# Fitting an antibody to the helices and loops of an OmpA family protein

A protein surface that mixes charged side chains, exposed backbone and small nonpolar patches poses a chemical problem. A binder has to cover the nonpolar parts, replace the water it strips from the polar parts, and do both without crowding anything. Here that surface belongs to an OmpA family protein from a Gammaproteobacteria bacterium, and the binder is an antibody Fv with a heavy chain (HC) and a light chain (LC).

The target sequence, which may be one domain of the protein: MVPTDDDGRAVSTTFNFEFDKSDISTADFTRLQQIAKRLTEHRDRTATISGHCDERGTREYNLALGERRAKAVADFLMSAGVRESQITTKSMGEEVPLDAASTEAAWAKNRRAVIDIR

The starting antibody: VH: EVQLVESGAEVKKPGSSVKVSCKASGGIFRNFAITWVRQAPGQGLEWVGGFIILLDTANYAQKFQGRVTITADESTSTAYMELTSLTSEDTAVYYCARVLQSKEDEKVPWGQGTLVTVSS VL: DIQLTQSPSSLSASVGDRVTITCQASQDISKVLNWYQQKPGKAPNLLIYDANNLQTGVPSRFRGSGSGTDFTFTISSLQPEDIATYYCQQEVTDPATFGQGTRLEIK

Folding the sequences together gives this model.
């Protein structure tokens, strides 16, 4: 299932974070609400939310930060009517970078939560 | 504990409208999904429509489309269902309920029901 | 719309009996099927959600099972306070339709 906006265009399911933060940007609210709408329309569908970090910090710290990022997205979806039973969170910590380079551009890409809807 | 209290019974003439209120206490109202269900005397349960407050989104059963409007007022923690062009077939008890969203110990609260009688 | 057909429409049973009610969906609804109890003059009360999960505070004599299109609701040992009408409801998609109900009486 691919979530769409009001015009039927695909909505990105990747949400980025600032360094060492797990706050959801207000710029992302509309995309999250569109994802929530699709999940509430199809209550047999599920979302797995994976939290990710850049390489800075210990592996243990980043595992916890990834979980906080996934949880923040989950909490938003539940506030928008998605059921807890539809959501699974997990953390990949720093272990699955999109870009392995040690640069700010790569780190910004890696600080993310990704929603996989089945 | 979330509680839902509905407005009082109404007697209406055919062709008129009714607006039933459902006031919530407890919980965080903006996070609620509210459903409206009716039951004609001696009959089963019939889903009328629902409203997800944070999304400002209503859905209605096809038979009510065009005659029903479901809204919410966050400042008073109150949901409303308005049904227009009433006929005697709309005579029923109208319930509001909160949709189950989490396993956390929360009951699925229902209002006490509002009897709407449509007669000439 | 997804139609739900309950069987039987009514039944009588004795205290202590095992009671079984079925609900058949017109299409696959996964496990997104609830069971409600409604006593005379009262609002419906959720007993079971997502086919087989008891709502908090519901006695363990109530049980649900099934997935797809065929669902079963069971009362293992009928009690006098279980006189009610029972409804299944799907919530896979709106409208979140109900079955026609099963009226349960005590002999």
């Amino acid at each position: 299932m691919v979530p769409t906006d009001d015009d039927g265009r695909a909505v990105s399911t990747t949400f980025n974070f600032e360094f060492d933060k797990s706050d959801i940007s207000t710029a992302d609210f509309t995309r999250l609400q569109q994802i929530a709408k699709r999940l509430t329309e199809h209550r047999d569908r599920t979302a797995t939310i994976s939290g990710h970090c850049d390489e800075r910090g210990t592996r243990e710290y980043n595992l916890a930060l990834g979980e906080r990022r996934a949880k923040a997205v989950a909490d938003f979806l539940m506030s928008a009517g998605v059921r807890e039973s539809q959501i699974t969170t997990k953390s990949m910590g720093e272990e699955v970078p999109l870009d392995a380079a040690s640069t700010e551009a790569a780190w910004a890409k890696n600080r993310r939560a990704v929603i996989d809807i089945r | 504990e979330v509680q839902l209290v509905e407005s009082g019974a109404e007697v209406k003439k055919p062709g008129s409208s009714v607006k039933v209120s459902c006031k919530a206490s407890g919980g965080i109202f903006r996070n609620f999904a509210i459903t409206w269900v009716r039951q004609a005397p001696g009959q089963g349960l019939e889903w009328v429509g629902g409203f997800i407050i944070l999304l400002d989104t209503a859905n209605y059963a096809q038979k009510f489309q065009g005659r029903v409007t479901i809204t919410a007022d966050e400042s008073t923690s109150t949901a409303y269902m308005e049904l227009t062009s009433l006929t005697s077939e709309d005579t029923a008890v109208y319930y509001c309920a909160r949709v189950l969203q989490s396993k956390e110990d929360e009951k699925v609260p229902w209002g006490q029901g509002t009897l709407v009688t449509v007669s000439s | 719309d997804i139609q739900l057909t309950q069987s039987p429409s009514s039944l009588s049973a004795s205290v202590g009996d095992r009671v079984t009610i079925t609900c058949q969906a017109s299409q696959d609804i996964s496990k997104v099927l609830n069971w409600y109890q409604q006593k005379p003059g009262k609002a419906p009360n959720l007993l079971i959600y997502d086919a087989n999960n008891l709502q908090t505070g519901v006695p363990s004599r109530f049980r649900g099972s099934g997935s797809g299109t065929d669902f079963t609701f069971t009362i293992s040992s009928l009690q006098p306070e279980d006189i009610a009408t029972y409804y299944c409801q799907q919530e896979v998609t709106d409208p979140a339709t109900f079955g026609q109900g099963t009226r349960l009486e005590i002999k």

All structures and outcomes here are computed predictions, and none has been tested by experiment. Numbering runs sequentially along each chain and follows no antibody scheme. Antibody residues are marked HC or LC, and unmarked residues belong to the target. Each step makes one substitution in the parent, the best design up to that point.

In the starting model, CDR-H2 lies against a helical face that includes Q33, K37, T40, S79 and A80. CDR-H3 runs alongside R83 and E84, while the light chain meets the loop residues R43, D44 and R83.

## The light chain loops

Is the LC A96→Y variant predicted to be a stronger binder than the parent?

No, it is predicted to be far weaker. LC A96, in CDR-L3, makes no consistent contact with the target, and with tyrosine there the model cannot place the antibody with confidence. No lost contact explains this. One possibility is that the large ring disturbs the loop or its surroundings.

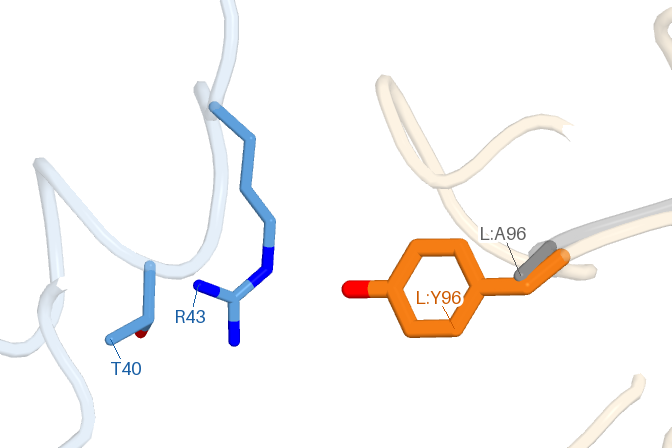
LC A96→Y near target T40 and R43, with the old side chain in gray, the new one in orange and target residues in blue. These views use one predicted model apiece and draw its polar contacts as dashes; the discussion ignores those that don't recur across predictions.

How would you describe the predicted impact of LC D50→L on binding?

Strongly negative, most likely. LC D50, in CDR-L2, only grazes R83 and S85, yet the leucine variant has no reliable binding position. An acid suits the neighborhood of an arginine and a serine, whereas leucine offers neither charge nor a side-chain hydrogen bond, which may account for the loss.

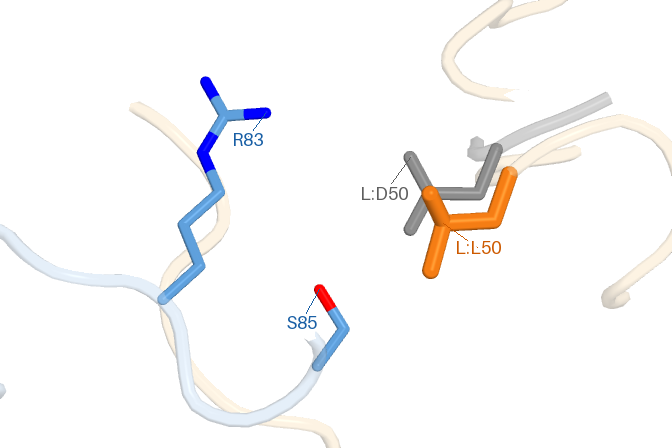
LC D50→L with target R83 and S85.

## CDR-H2 and the helical face

Would you classify the HC T57→S variant as affinity-enhancing, affinity-reducing or neutral in the model?

Neutral, with about the same predicted affinity. Threonine and serine both just brush K37. The substitution keeps the hydroxyl and removes a methyl group that seems to contribute little, and the starting design remains the parent.

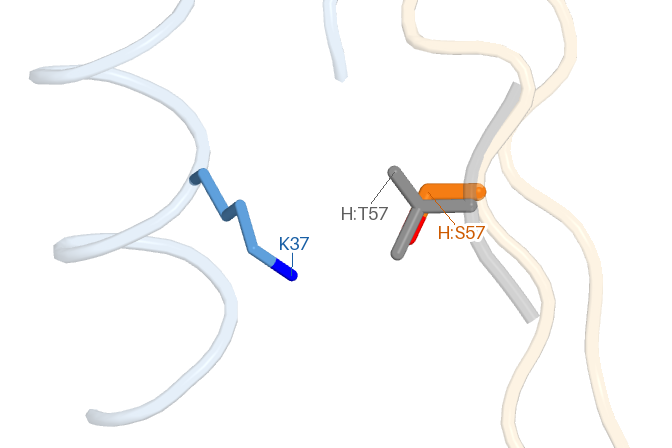
HC T57→S with target K37.

What is HC L55→N expected to do to binding?

It is expected to impair binding severely. HC L55 rests against Q33, K37 and A80, and the asparagine variant yields no trustworthy complex. Although glutamine and lysine have polar tips, their hydrocarbon stems can form a nonpolar seat together with an alanine. A small polar amide is probably a poor occupant of that seat.

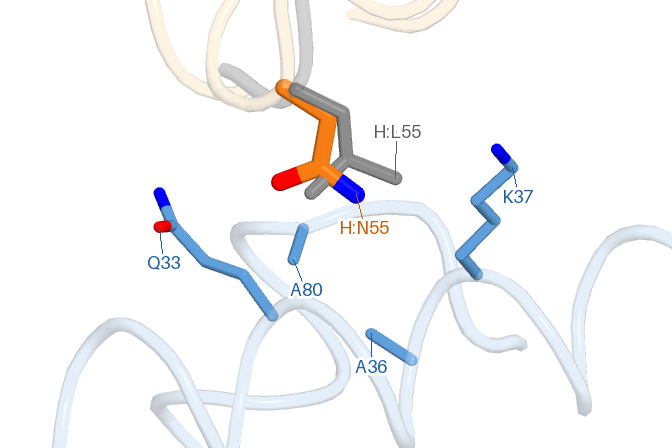
HC L55→N with target Q33, A36, K37 and A80.

Is HC L54→F predicted to improve binding, or is it a liability?

It improves predicted binding. Leucine covers S79 and A80, while phenylalanine keeps those contacts and also reaches Q33 and F76. The broader ring plausibly buries more of the helical face, including an aromatic partner that leucine misses. This variant becomes the parent, and HC F54 is carried forward.

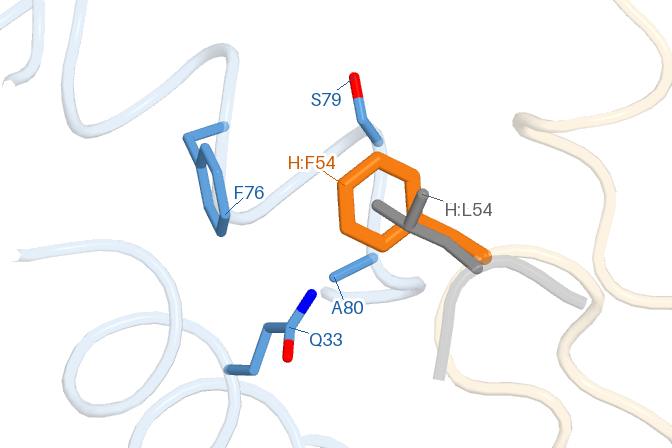
HC L54→F with target Q33, F76, S79 and A80.

## The light chain around R43, D44 and S85

Does the model make the LC V32→F variant a stronger binder than the parent?

No, a much weaker one. LC V32, in CDR-L1, nestles against R43 and D44, and phenylalanine leaves the antibody without a dependable placement. Valine may already fill the space beside this loop, so that a ring cannot fit without displacing its neighbors.

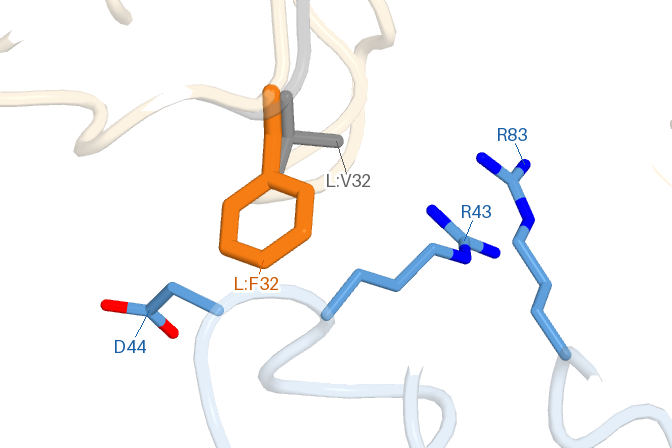
LC V32→F with target R43, D44 and R83, the variant laid onto the parent's pose.

What impact is LC A96→Y expected to have now that the parent carries HC F54?

Strongly negative, most likely. LC A96 still has no stable target contact, and the tyrosine variant again fails to settle into a credible complex. The same result in both backgrounds suggests a local problem that better packing in CDR-H2 cannot offset.

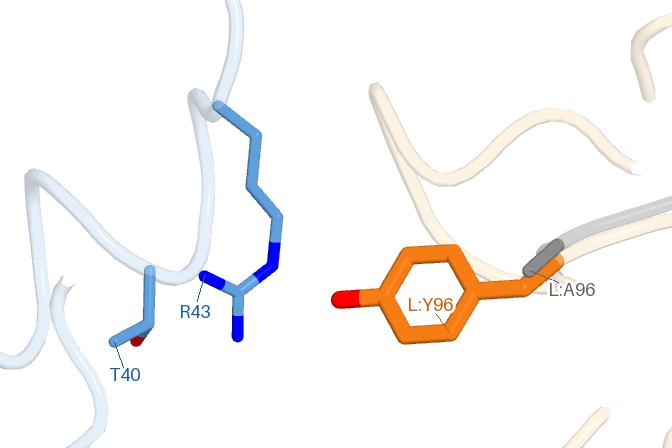
LC A96→Y with target T40 and R43.

Is the LC V92→L variant predicted to be affinity-enhancing, affinity-reducing or neutral?

Affinity-reducing, by a wide predicted margin. LC V92, in CDR-L3, forms a backbone-to-backbone hydrogen bond with R43 and lies against D44. With leucine, the binding position becomes uncertain. Both residues are nonpolar, so shape is the likelier cause: leucine is longer and branches farther from the backbone, which may upset the close approach that the hydrogen bond needs.

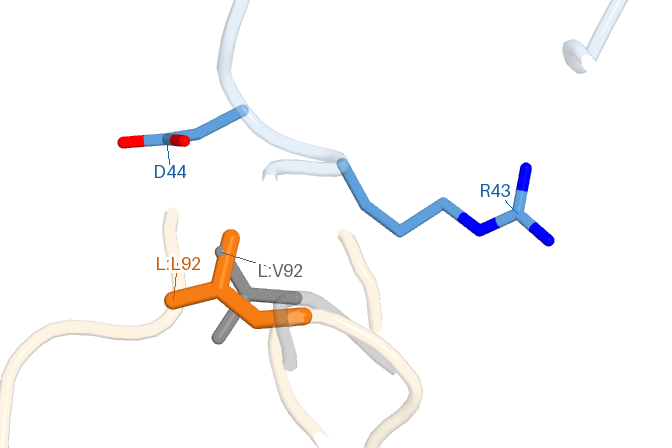
LC V92→L with target R43 and D44.

What does LC V92→W do to modelled binding?

It greatly impairs modelled binding. The valine's contacts with R43 and D44 again give way to a complex that cannot be confidently predicted. Tryptophan is much bulkier than leucine, and together the variants suggest that this position has little room to spare. Smaller residues are untested.

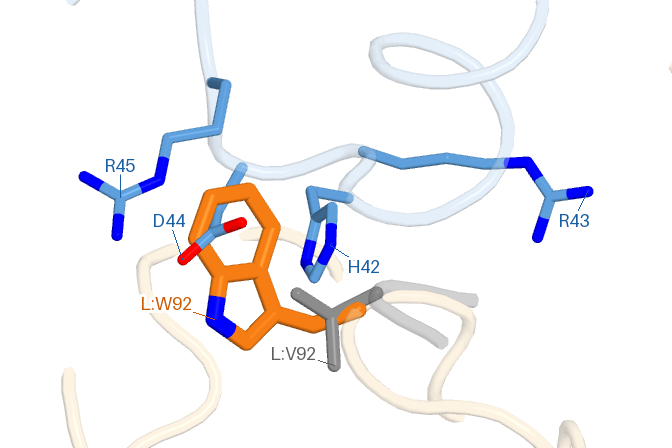
LC V92→W with target H42, R43, D44 and R45, the variant laid onto the parent's pose.

In the model, does LC D50→G improve binding, or is it a liability?

It is a serious predicted liability. In this parent, LC D50 forms a hydrogen bond with S85, and the glycine variant has no convincing docked position. Since both leucine and glycine fare badly, excess bulk cannot be the whole explanation. Both remove the carboxylate, which points to the acid itself as the useful feature.

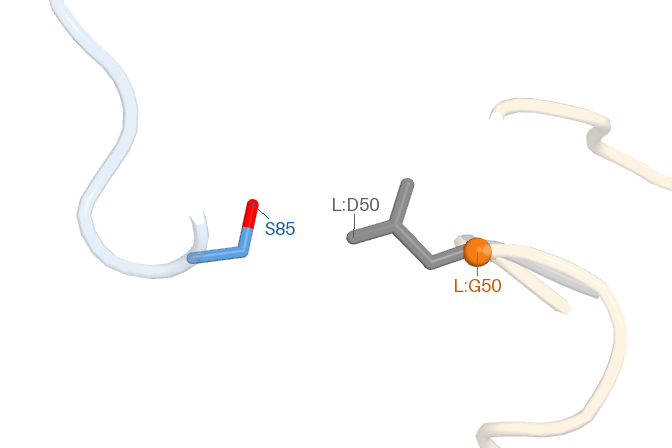
LC D50→G with target S85, the variant laid onto the parent's pose.

## The heavy chain along F76 to E84

Is the HC F54→P variant expected to bind more strongly than the parent?

No, it is expected to bind more weakly. Proline still touches S79 and A80 but gives up the phenylalanine's contacts with Q33 and F76, and it may also constrain the loop. Leucine and proline both stop short of those residues and both trail phenylalanine, which supports the idea that reach matters here.

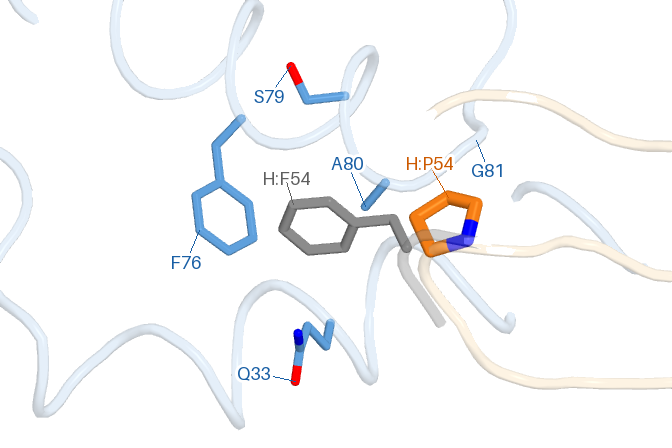
HC F54→P with target Q33, F76, S79, A80 and G81.

How would you describe the modelled effect of HC Q101→T on binding?

Strongly negative, most likely. HC Q101, in CDR-H3, pairs its backbone with that of E84, while its side chain hydrogen bonds to the backbone of M78. Threonine preserves the pairing with E84 and lies against G81, but the bond to M78 is gone. It is probably too short to reach that far, and the new packing does not appear to compensate.

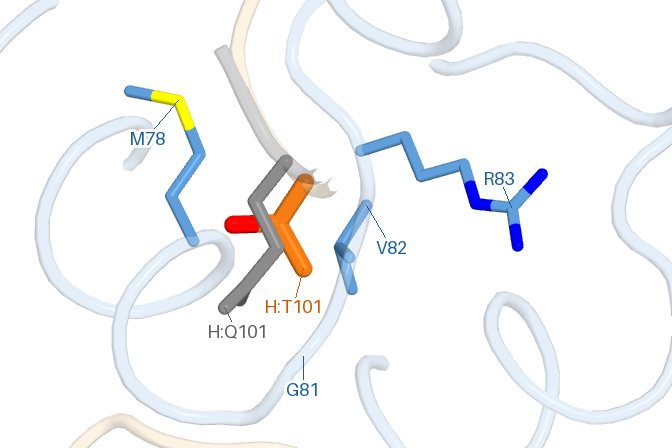
HC Q101→T with target M78, G81, V82 and R83.

## CDR-L3 and the neighboring heavy chain loops

How does the model classify the LC D94→Y variant: affinity-enhancing, affinity-reducing or neutral?

Affinity-enhancing, according to the prediction. LC D94, in CDR-L3, forms a salt bridge with R43, whereas tyrosine gives that up and lies against E41. A salt bridge exposed to water can be worth little, so the surface covered by the ring may outweigh it. Removing a negative charge near E41 could also help. This variant becomes the parent, carrying both HC F54 and LC Y94.

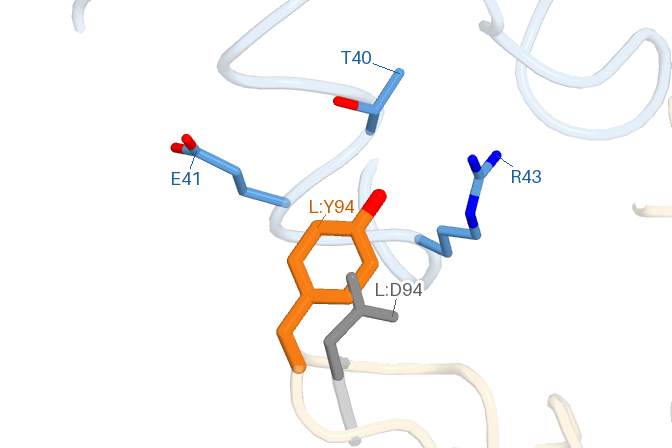
LC D94→Y with target T40, E41 and R43.

What is HC K103→R predicted to do to binding?

It leaves predicted binding essentially unchanged. Lysine and arginine both hydrogen bond to E84 through their own backbone, so the side chain at this CDR-H3 position may matter little. Elsewhere, LC T93 gains a hydrogen bond to the backbone of E41, without an evident overall benefit. The parent keeps its lysine.

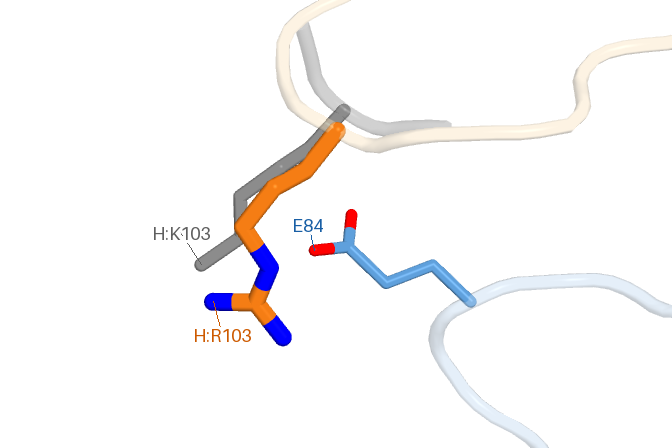
HC K103→R with target E84.

Should HC L55→W be expected to improve binding, or to be a liability?

It is a major liability in the prediction. The leucine's fit against Q33, K37 and A80 is replaced by an unreliable complex. Tryptophan is largely nonpolar but much bigger, while the asparagine tried earlier is compact but polar. Together they suggest that this seat needs both nonpolar character and moderate size.

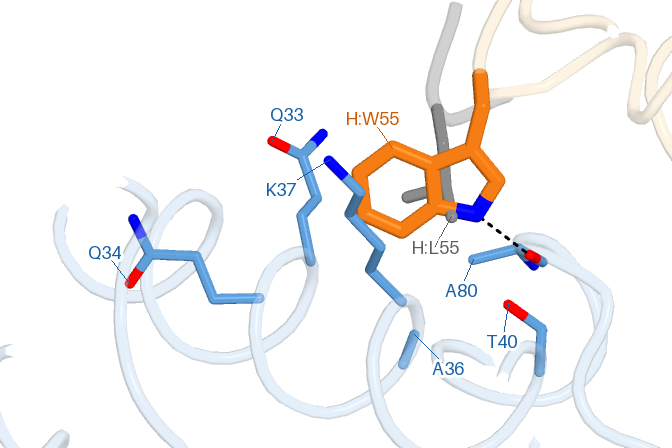
HC L55→W with target Q33, Q34, A36, K37, T40 and A80.

Is the LC E91→L variant a stronger predicted binder than the parent?

No, it is predicted to be far weaker. LC E91, in CDR-L3, both lies against R83 and forms a salt bridge with it. The leucine variant docks in a different pose, where the new residue hydrogen bonds to T58 through its backbone and leans on Y61. The charge pair with R83 probably helps hold the original arrangement. Unlike the bridge from LC D94, it comes with close packing, which may make it more valuable.

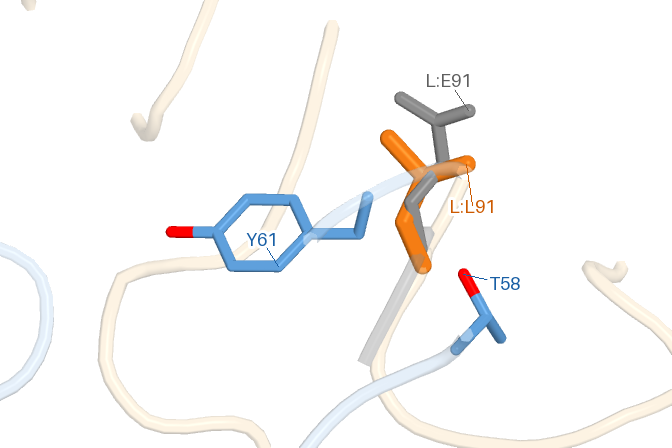
LC E91→L with target T58 and Y61, the parent laid onto the variant's pose.

How would you describe the expected impact of HC E104→S on binding?

Negligible, most likely. Glutamate and serine at this CDR-H3 position each make only glancing contact with E84. Removing an acid near another acid might relieve repulsion, but the position seems too peripheral for that to register. The substitution is not kept.

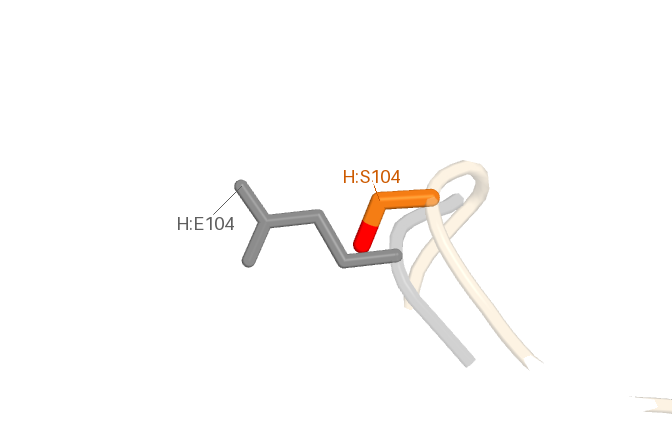
HC E104→S, with no target residue close enough to be drawn.

## What the target asks of a binder

The best design combines HC L54→F and LC D94→Y. It is predicted to bind far better than the starting antibody, although confidence in its modelled interface is only moderate.

Its sequence: VH: EVQLVESGAEVKKPGSSVKVSCKASGGIFRNFAITWVRQAPGQGLEWVGGFIIFLDTANYAQKFQGRVTITADESTSTAYMELTSLTSEDTAVYYCARVLQSKEDEKVPWGQGTLVTVSS VL: DIQLTQSPSSLSASVGDRVTITCQASQDISKVLNWYQQKPGKAPNLLIYDANNLQTGVPSRFRGSGSGTDFTFTISSLQPEDIATYYCQQEVTYPATFGQGTRLEIK

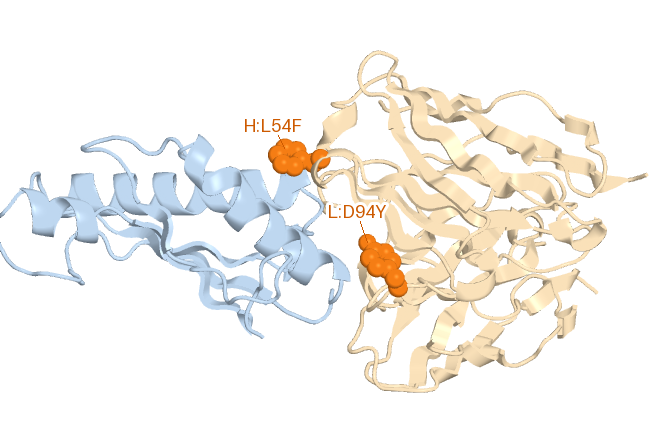
The whole final complex, with the target in pale blue, the antibody in pale orange and the side chains that differ from the start as orange spheres.

On the helical face, the predictions favor an aromatic ring at HC 54, which in the final model covers F76, S79 and A80. Beside it they favor a medium-sized aliphatic residue at HC 55, against Q33, K37 and A80. HC I52 on T40 and HC N31 on S79 complete this patch, though neither is varied.

CDR-H3 holds R83 and E84 largely through backbone hydrogen bonds from HC L100, HC Q101 and HC K103, joined by a bond from HC S102 to E84. Glutamine is favored over threonine at HC 101, even though its bond to M78 does not appear in the final model. The substitutions tried at HC 57, HC 103 and HC 104 make little predicted difference.

In the light chain, the predictions favor an acid at LC 91 to pair with R83, aspartate at LC 50 near S85, compact valines at LC 32 and LC 92 against R43 and D44, and tyrosine at LC 94 over E41. They argue against removing the acid at LC 50 or LC 91, putting proline at HC 54, making HC 55 polar or oversized, and adding bulk at LC 32, LC 92 or LC 96.